The target is an XRE family transcriptional regulator from Caballeronia, possibly a single domain of it.

Target sequence: MLSGCHAGGYSVMVTSTVHRAFEPGKLCHPGRLLSEFVLPQLGLSVSQAARDLGVSRQTLHRIFDESAAVTPVMAMRLEALCGIPAMFWLRLQCAHDLGDARTSLTDVLPLIPKYRLSRMAMRQLRAIDGH

Starting antibody Fv, with heavy (H:) and light (L:) chains each numbered sequentially: VH: QVQLVQSGAEVRKPGASVKVSCKASGDTFSKNPMSWVRQAPGQGLEWMGSILPEFGLPAYAQKFQGRVTITADESTSTAYMELSSLRSEDTAIYYCARGLKGSRSLGSWGKGTLVTVSS VL: DIQMTQSPSTLSASIGDRVTITCRASEGIDNYLAWYQQKPGKAPKLLIYKISKLESGAPSRFSGSGSGTDFTLTISSLQPDDFATYYCQQGYDSPLTFGGGTKLEIK

Predicted structure:
Amino acid sequence: MLSGCHAGGYSVMVTSTVHRAFEPGKLCHPGRLLSEFVLPQLGLSVSQAARDLGVSRQTLHRIFDESAAVTPVMAMRLEALCGIPAMFWLRLQCAHDLGDARTSLTDVLPLIPKYRLSRMAMRQLRAIDGH
Amino acid sequence: QVQLVQSGAEVRKPGASVKVSCKASGDTFSKNPMSWVRQAPGQGLEWMGSILPEFGLPAYAQKFQGRVTITADESTSTAYMELSSLRSEDTAIYYCARGLKGSRSLGSWGKGTLVTVSS
Amino acid sequence: DIQMTQSPSTLSASIGDRVTITCRASEGIDNYLAWYQQKPGKAPKLLIYKISKLESGAPSRFSGSGSGTDFTLTISSLQPDDFATYYCQQGYDSPLTFGGGTKLEIK
């Protein structure tokens, strides 16, 4: 199966990619996906995409070079532009940011004391995530 | 230090296909794009396409549309470029090159794979 | 597609000379400009990215400048090891495109 690069097939690709993309530290920044795949597949230049999204070219390039995040506002603009859900963009951004945070906190995290929730409390929280 | 090891030289007849491999080491294979650039004898550099290995999502230059297939295998840290319906003008050195984070500059290059297409 | 025009196509210079090579983009490419050195029989090697950032291991006699559409690679004091062909490349938009090259010959 092709990885769903066509506009008509993006829904299936988005679903599969979202599941894989949620692993922290193993995912490209969503800006890289936008510049390397999404815009080329749509046949949109950076200049045209910026005009259509209502942002500056500089704003887009900051996202492409990973110096700016895909914010919720930008994710909504991207959903309007190309139909890729805002939550897809935000989940990718979150996964990338968690990977960076893990790296930057390597020496700090072991120093934080652990406290344990009860087994029941943990089960209740996990039930929220499972729906 | 990033290192890219390419497969050896190939000779093909017109109409055949060729598949060139590029094994990467020294960085996280899945996080950075891999590009393919070719250079015909005595000519300049021509970008053919790239892939995001983590997703297996390629992009191609329009000139090669329909003839090039770029893939990646995360388990072996290897990218592949296959060019079909070969013509004599496809005789060139084919390079793989590693994209830098945050830019589309090509920071590390393989040694190149000579592909010769002759009757 | 963004066209990259390099000049001159061939340049002859003496050891110790200050050498400049120019590159012009067909539209604004912000700072997404790189320079590569390629010696005969070898792969290209990144020298400069983002207009002026020197790649690790590149000699400090190489520098880059420019903005918008007009860019320059400068070698402050030409050395024998600098005999090569130089390419500019834009990374602003797909497809990635290269200049036609400047062959630097040392006399």

All structures and outcomes here come from computational prediction of the interface, not from measurement.

## Variant 1: H:P58L/L:Y92G

H:P58, in CDR-H2, only grazes target F37 and Q41, while L:Y92, in CDR-L3, rests against target V46 and H61. In this variant, predicted recognition of the target is far poorer than in the parent, the best design so far.

No reliable pose emerges. Glycine gives up the aromatic contact, and losing proline may loosen CDR-H2, but the two effects cannot be separated.

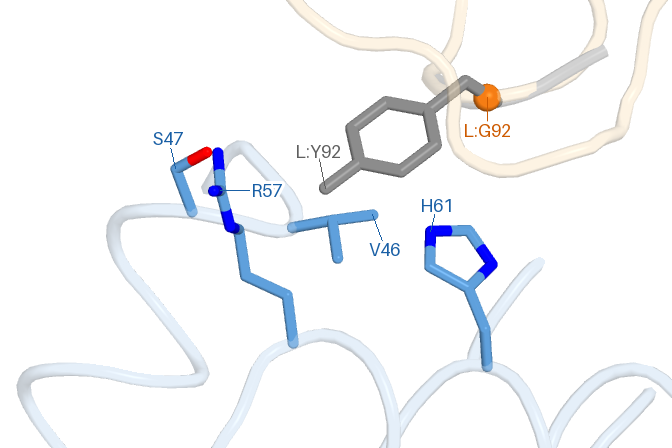
L:Y92G is laid onto the parent's pose near target V46, S47, R57 and H61, with the old side chain gray, the new one orange and target residues blue. Only one of the repeated predictions is pictured each time, with dashes for its possible hydrogen bonds; some don't hold up in repeat predictions, and the text doesn't count them.

## Variant 2: L:Y92E/L:S94Y

L:Y92 lies against target V46 and H61, and L:S94 just brushes target S35 and P40. All told, the variant is predicted to bind more strongly, and it becomes the parent.

L:E92 keeps the V46 contact, forms a salt bridge with R57 and hydrogen-bonds to H61. L:Y94 reaches E36 and P40, hydrogen-bonding to the former. Complementary charge and a larger contact surface could each contribute, although H:P33 and H:L52 lose some packing.

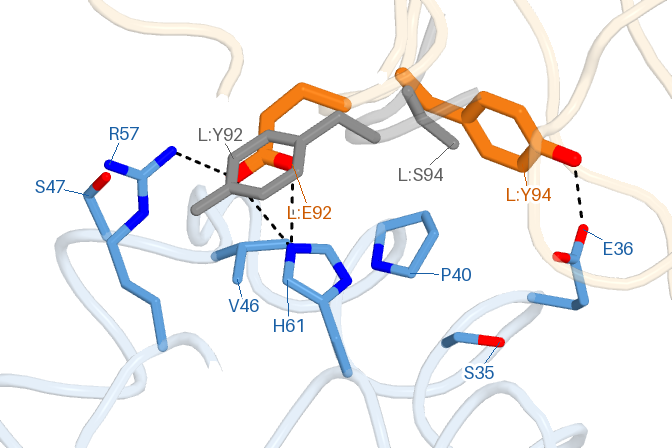
L:Y92E/L:S94Y is shown with target S35, E36, P40, V46, R57 and H61.

## Variant 3: H:P58I/L:E92Q

H:P58 is at the fringe of target F37 and Q41, whereas L:E92 engages target V46, R57 and H61. In this binder, the pair sharply reduces predicted binding.

The model again finds no dependable pose. Glutamine cannot form the salt bridge, but the proline is also gone, so either substitution could be responsible.

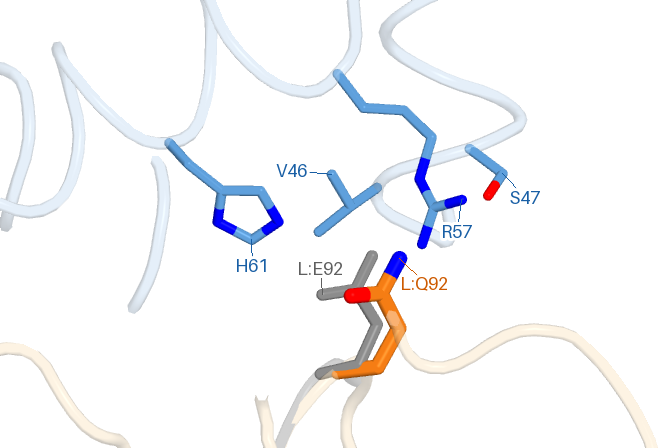
L:E92Q is laid onto the parent's pose beside target V46, S47, R57 and H61.

## Variant 4: H:P33V

H:P33, in CDR-H1, now makes only glancing contact with target R32. The upshot for this variant is better predicted binding, and it is carried forward.

H:V33 packs against target E36, restoring a contact lost in variant 2. A small branched side chain probably fits well against the glutamate's aliphatic stem.

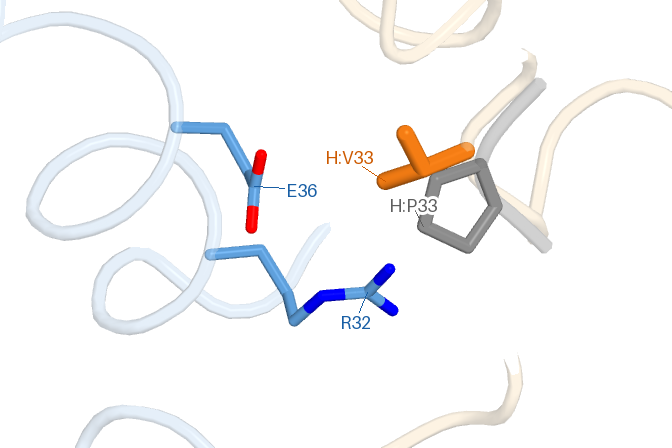
H:P33V is shown with target R32 and E36.

## Variant 5: L:I29L

L:I29, in CDR-L1, scarcely reaches target R57. With leucine here, modelled recognition is much poorer.

L:L29 has no consistent target contact. L:D30 gains a salt bridge with R57 and L:N31 meets H61, yet L:E92 loses V46 and H:A59 loses P40. Isoleucine may support the loop's shape, so that even its isomer shifts the wider interface.

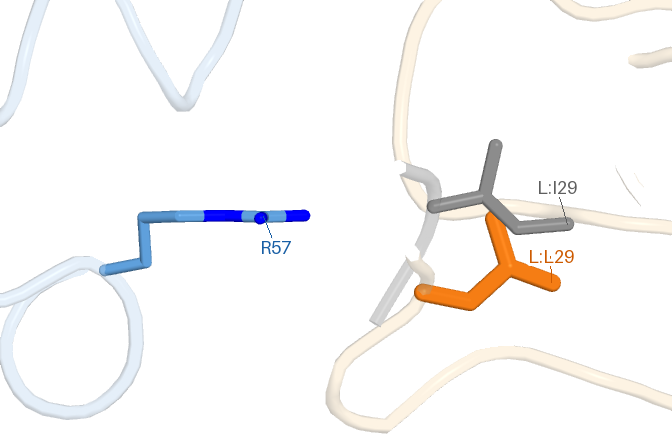
L:I29L is shown with target R57.

## Variant 6: L:G28L

Neighboring L:G28 also only skims target R57. Overall, the variant is expected to bind no differently, and the parent stays.

L:L28 hydrogen-bonds to R57 through its backbone, and L:D30 touches H61. The added side chain itself appears to find nothing useful.

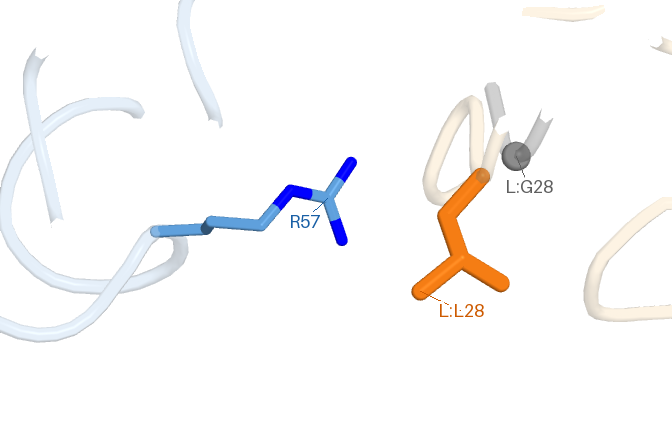
L:G28L is shown with target R57.

## Variant 7: H:L57I/H:K101N

H:L57 sits against target F37, and H:K101, in CDR-H3, forms a salt bridge with target E66. Together these substitutions reduce predicted binding.

H:I57 retains F37 and adds M13, while H:N101 trades the salt bridge for a hydrogen bond to target R32. H:L52 also loses target R32, and H:A59 loses P40. The cost may lie in the missing charge or in disturbed CDR-H2 packing.

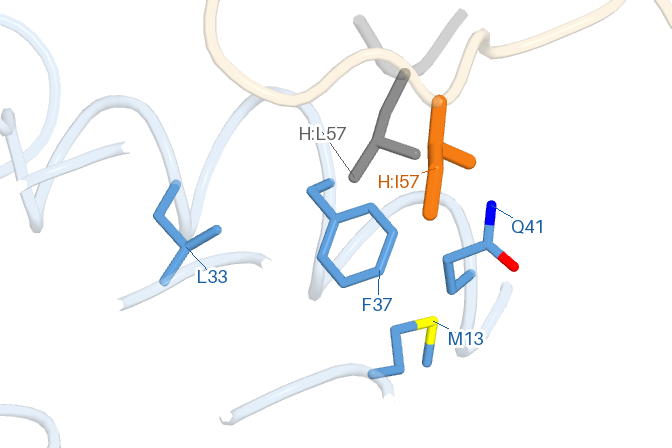
H:L57I is shown with target M13, L33, F37 and Q41.

## Variant 8: H:K101N/L:E92N

H:K101 pairs with target E66, and L:E92 pairs with target R57 while touching V46 and H61. The result is a variant predicted to bind far worse.

H:N101 again hydrogen-bonds to target R32, and L:N92 keeps only the H61 bond. L:D30 picks up R57 and H61, evidently without compensating. The drop exceeds that of variant 7, which suggests that L:E92 matters, though the comparison is indirect.

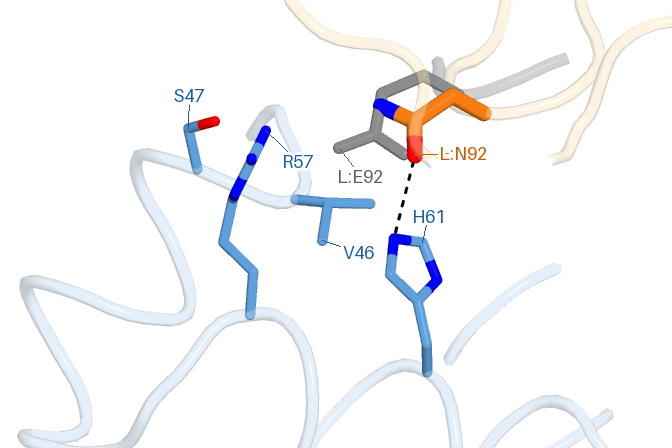
L:E92N is shown with target V46, S47, R57 and H61.

## Variant 9: H:F55L/H:L57V

In CDR-H2, H:F55 covers target C28 and L33, and H:L57 meets target F37. In this variant, computed recognition is much poorer.

Both smaller residues keep those partners, but H:E54 loses target L27 and H:K31 loses its backbone bond to target R32. The patch probably needs enough hydrophobic bulk to seat the surrounding loops.

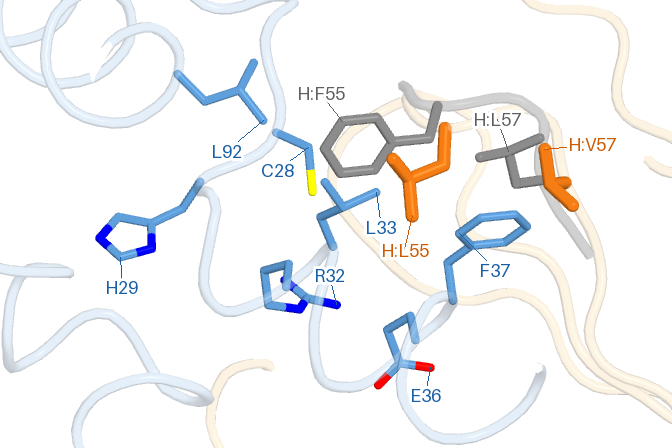
H:F55L/H:L57V is shown with target C28, R32, L33, E36, F37 and L92.

## Variant 10: H:S30L/H:P58R

H:S30, in CDR-H1, has no lasting target contact, and H:P58 only edges target F37 and Q41. All told, predicted binding is far weaker.

No pose is credible. Leucine, isoleucine and arginine at H:58 have all accompanied this result, suggesting a structural role for proline, although each came with a second substitution.

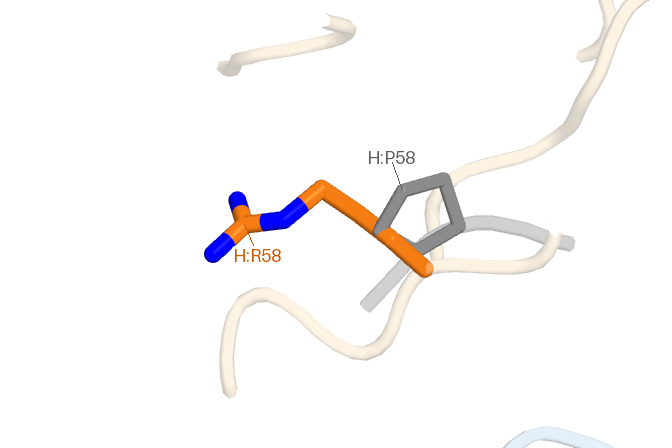
H:P58R is shown with no target residue close enough to draw.

## Variant 11: H:K31Y/H:E54P

H:K31 contacts target L27 and bonds to target R32 through its own backbone. H:E54 lies along target K26, L27 and C28, hydrogen-bonding to the backbone of the last two. In this binder, the pair leaves predicted binding about unchanged, and the parent stays.

H:Y31 keeps only the backbone bond, and H:P54 touches only C28. The hydrogen bonds to this target loop seem dispensable.

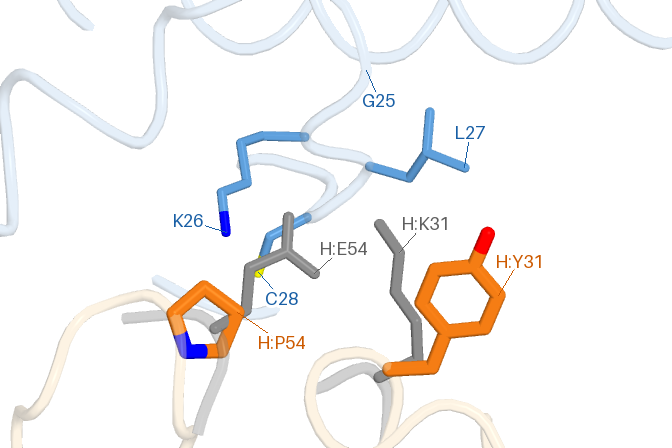
H:K31Y/H:E54P is shown with target G25, K26, L27 and C28.

## Variant 12: H:K31L

This time H:K31, with its contacts to target L27 and R32, is replaced alone. The variant comes out binding about the same in the model and is not adopted.

H:L31 shifts to C28 and preserves the backbone bond. Lysine's charge appears unnecessary here.

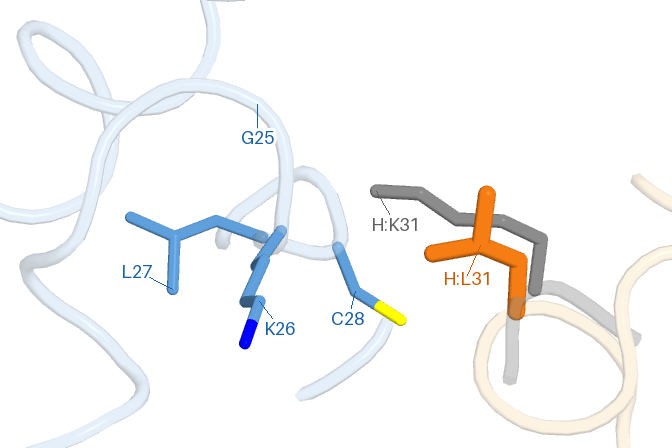
H:K31L is shown with target G25, K26, L27 and C28.

## Variant 13: H:E54V

H:E54 runs along target K26 to C28 and hydrogen-bonds to that loop's backbone. With valine, predicted recognition is better, and the variant becomes the parent.

H:V54 packs on L27 and C28, and H:F55 gains L27. H:K31 exchanges its earlier hydrogen bonds for one to the G25 backbone and also touches C28. Nonpolar packing likely suits this spot better than a partly buried carboxylate. Proline, which missed L27, brought no gain in variant 11.

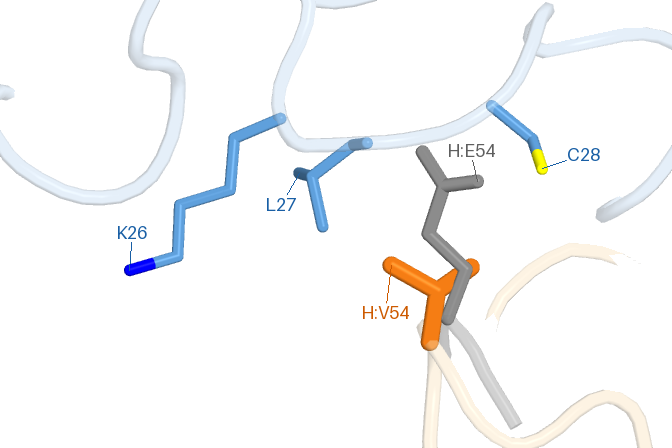
H:E54V is shown with target K26, L27 and C28.

## Variant 14: H:A59I/L:Y32R

H:A59 touches target P40, and L:Y32, in CDR-L1, packs against and hydrogen-bonds to target H61. Taken together, the substitutions give stronger predicted binding, and both are kept.

H:I59 spans F37 and P40, while L:R32 preserves the H61 contacts and adds a salt bridge with D65. Greater hydrophobic coverage and charge pairing are both plausible contributors.

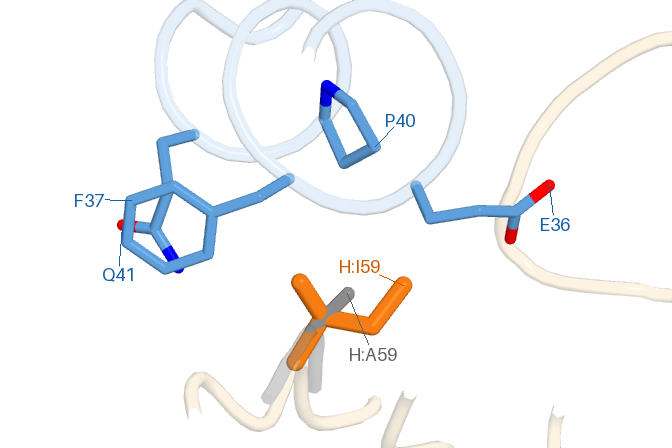
H:A59I is shown with target E36, F37, P40 and Q41.

## Variant 15: H:F55I/L:E92S

H:F55 now contacts target L27, C28, R32, L33 and L92, and L:E92 still holds target V46, R57 and H61. In this binder, the pair lowers predicted binding.

H:I55 reaches only L33 and F37, and L:S92 hardly meets V46. L:D30 takes up R57 and nearby heavy-chain contacts rearrange. Losing either the broad ring or the well-placed carboxylate could explain the decline.

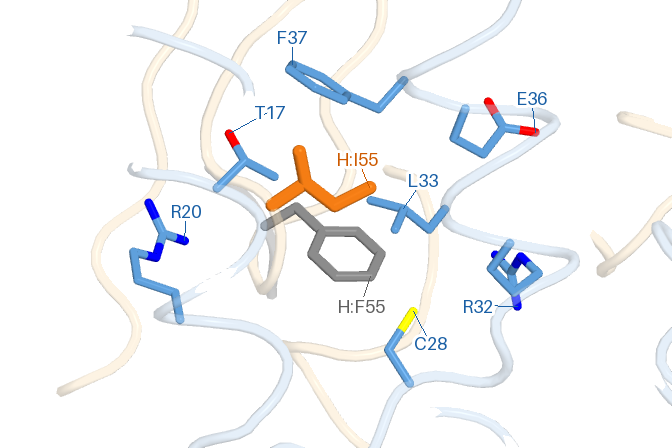
H:F55I is shown with target C28, R32, L33, E36 and F37.

## Variant 16: H:G99H

H:G99, in CDR-H3, makes no persistent contact with the target. The verdict is about the same predicted binding, so the parent stays.

H:H99 finds no partner either, and H:K101 loses target R32 and its E66 salt bridge. The contacts do not explain why this costs so little, but it argues against that bridge being essential.

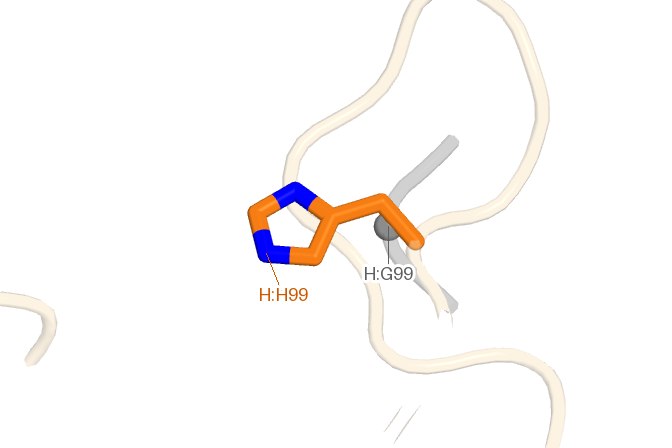
H:G99H is shown with no target residue near enough to draw.

## The resulting design

Variant 14 is the best overall, carrying H:P33V/H:E54V/H:A59I/L:Y32R/L:Y92E/L:S94Y. It is predicted to bind far better than the starting design, with a confidently modelled interface.

Final sequence: VH: QVQLVQSGAEVRKPGASVKVSCKASGDTFSKNVMSWVRQAPGQGLEWMGSILPVFGLPIYAQKFQGRVTITADESTSTAYMELSSLRSEDTAIYYCARGLKGSRSLGSWGKGTLVTVSS VL: DIQMTQSPSTLSASIGDRVTITCRASEGIDNRLAWYQQKPGKAPKLLIYKISKLESGAPSRFSGSGSGTDFTLTISSLQPDDFATYYCQQGEDYPLTFGGGTKLEIK

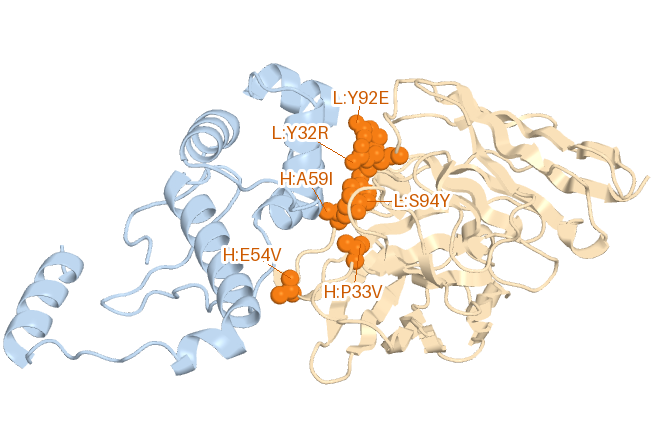
The final complex is shown with the target pale blue, the binder pale orange and side chains that differ from the start as orange spheres.

## What this target wants

The predictions favor hydrophobic coverage of target L27, C28, L33, F37 and P40 by CDR-H2: valine at H:54, phenylalanine at H:55, leucine at H:57 and isoleucine at H:59. Around target E36, they favor valine at H:33 and a hydrogen-bonding tyrosine at L:94, alongside the unchanged salt bridge from H:R104.

On the light-chain side, they favor complementary charges: glutamate at L:92 for target R57 and H61, and arginine at L:32 for target H61 and D65. Only the two valines show their benefit in isolation, as the other gains come in pairs.

The predictions argue against replacing H:P58 or L:I29 despite their slight contacts, against shrinking H:F55 and against neutralizing L:E92, with only L:I29 tested alone. H:K101 is safer kept than changed to asparagine, even if its salt bridge looks expendable. H:31, H:99 and L:28 tolerate the substitutions tried but offer no predicted gain.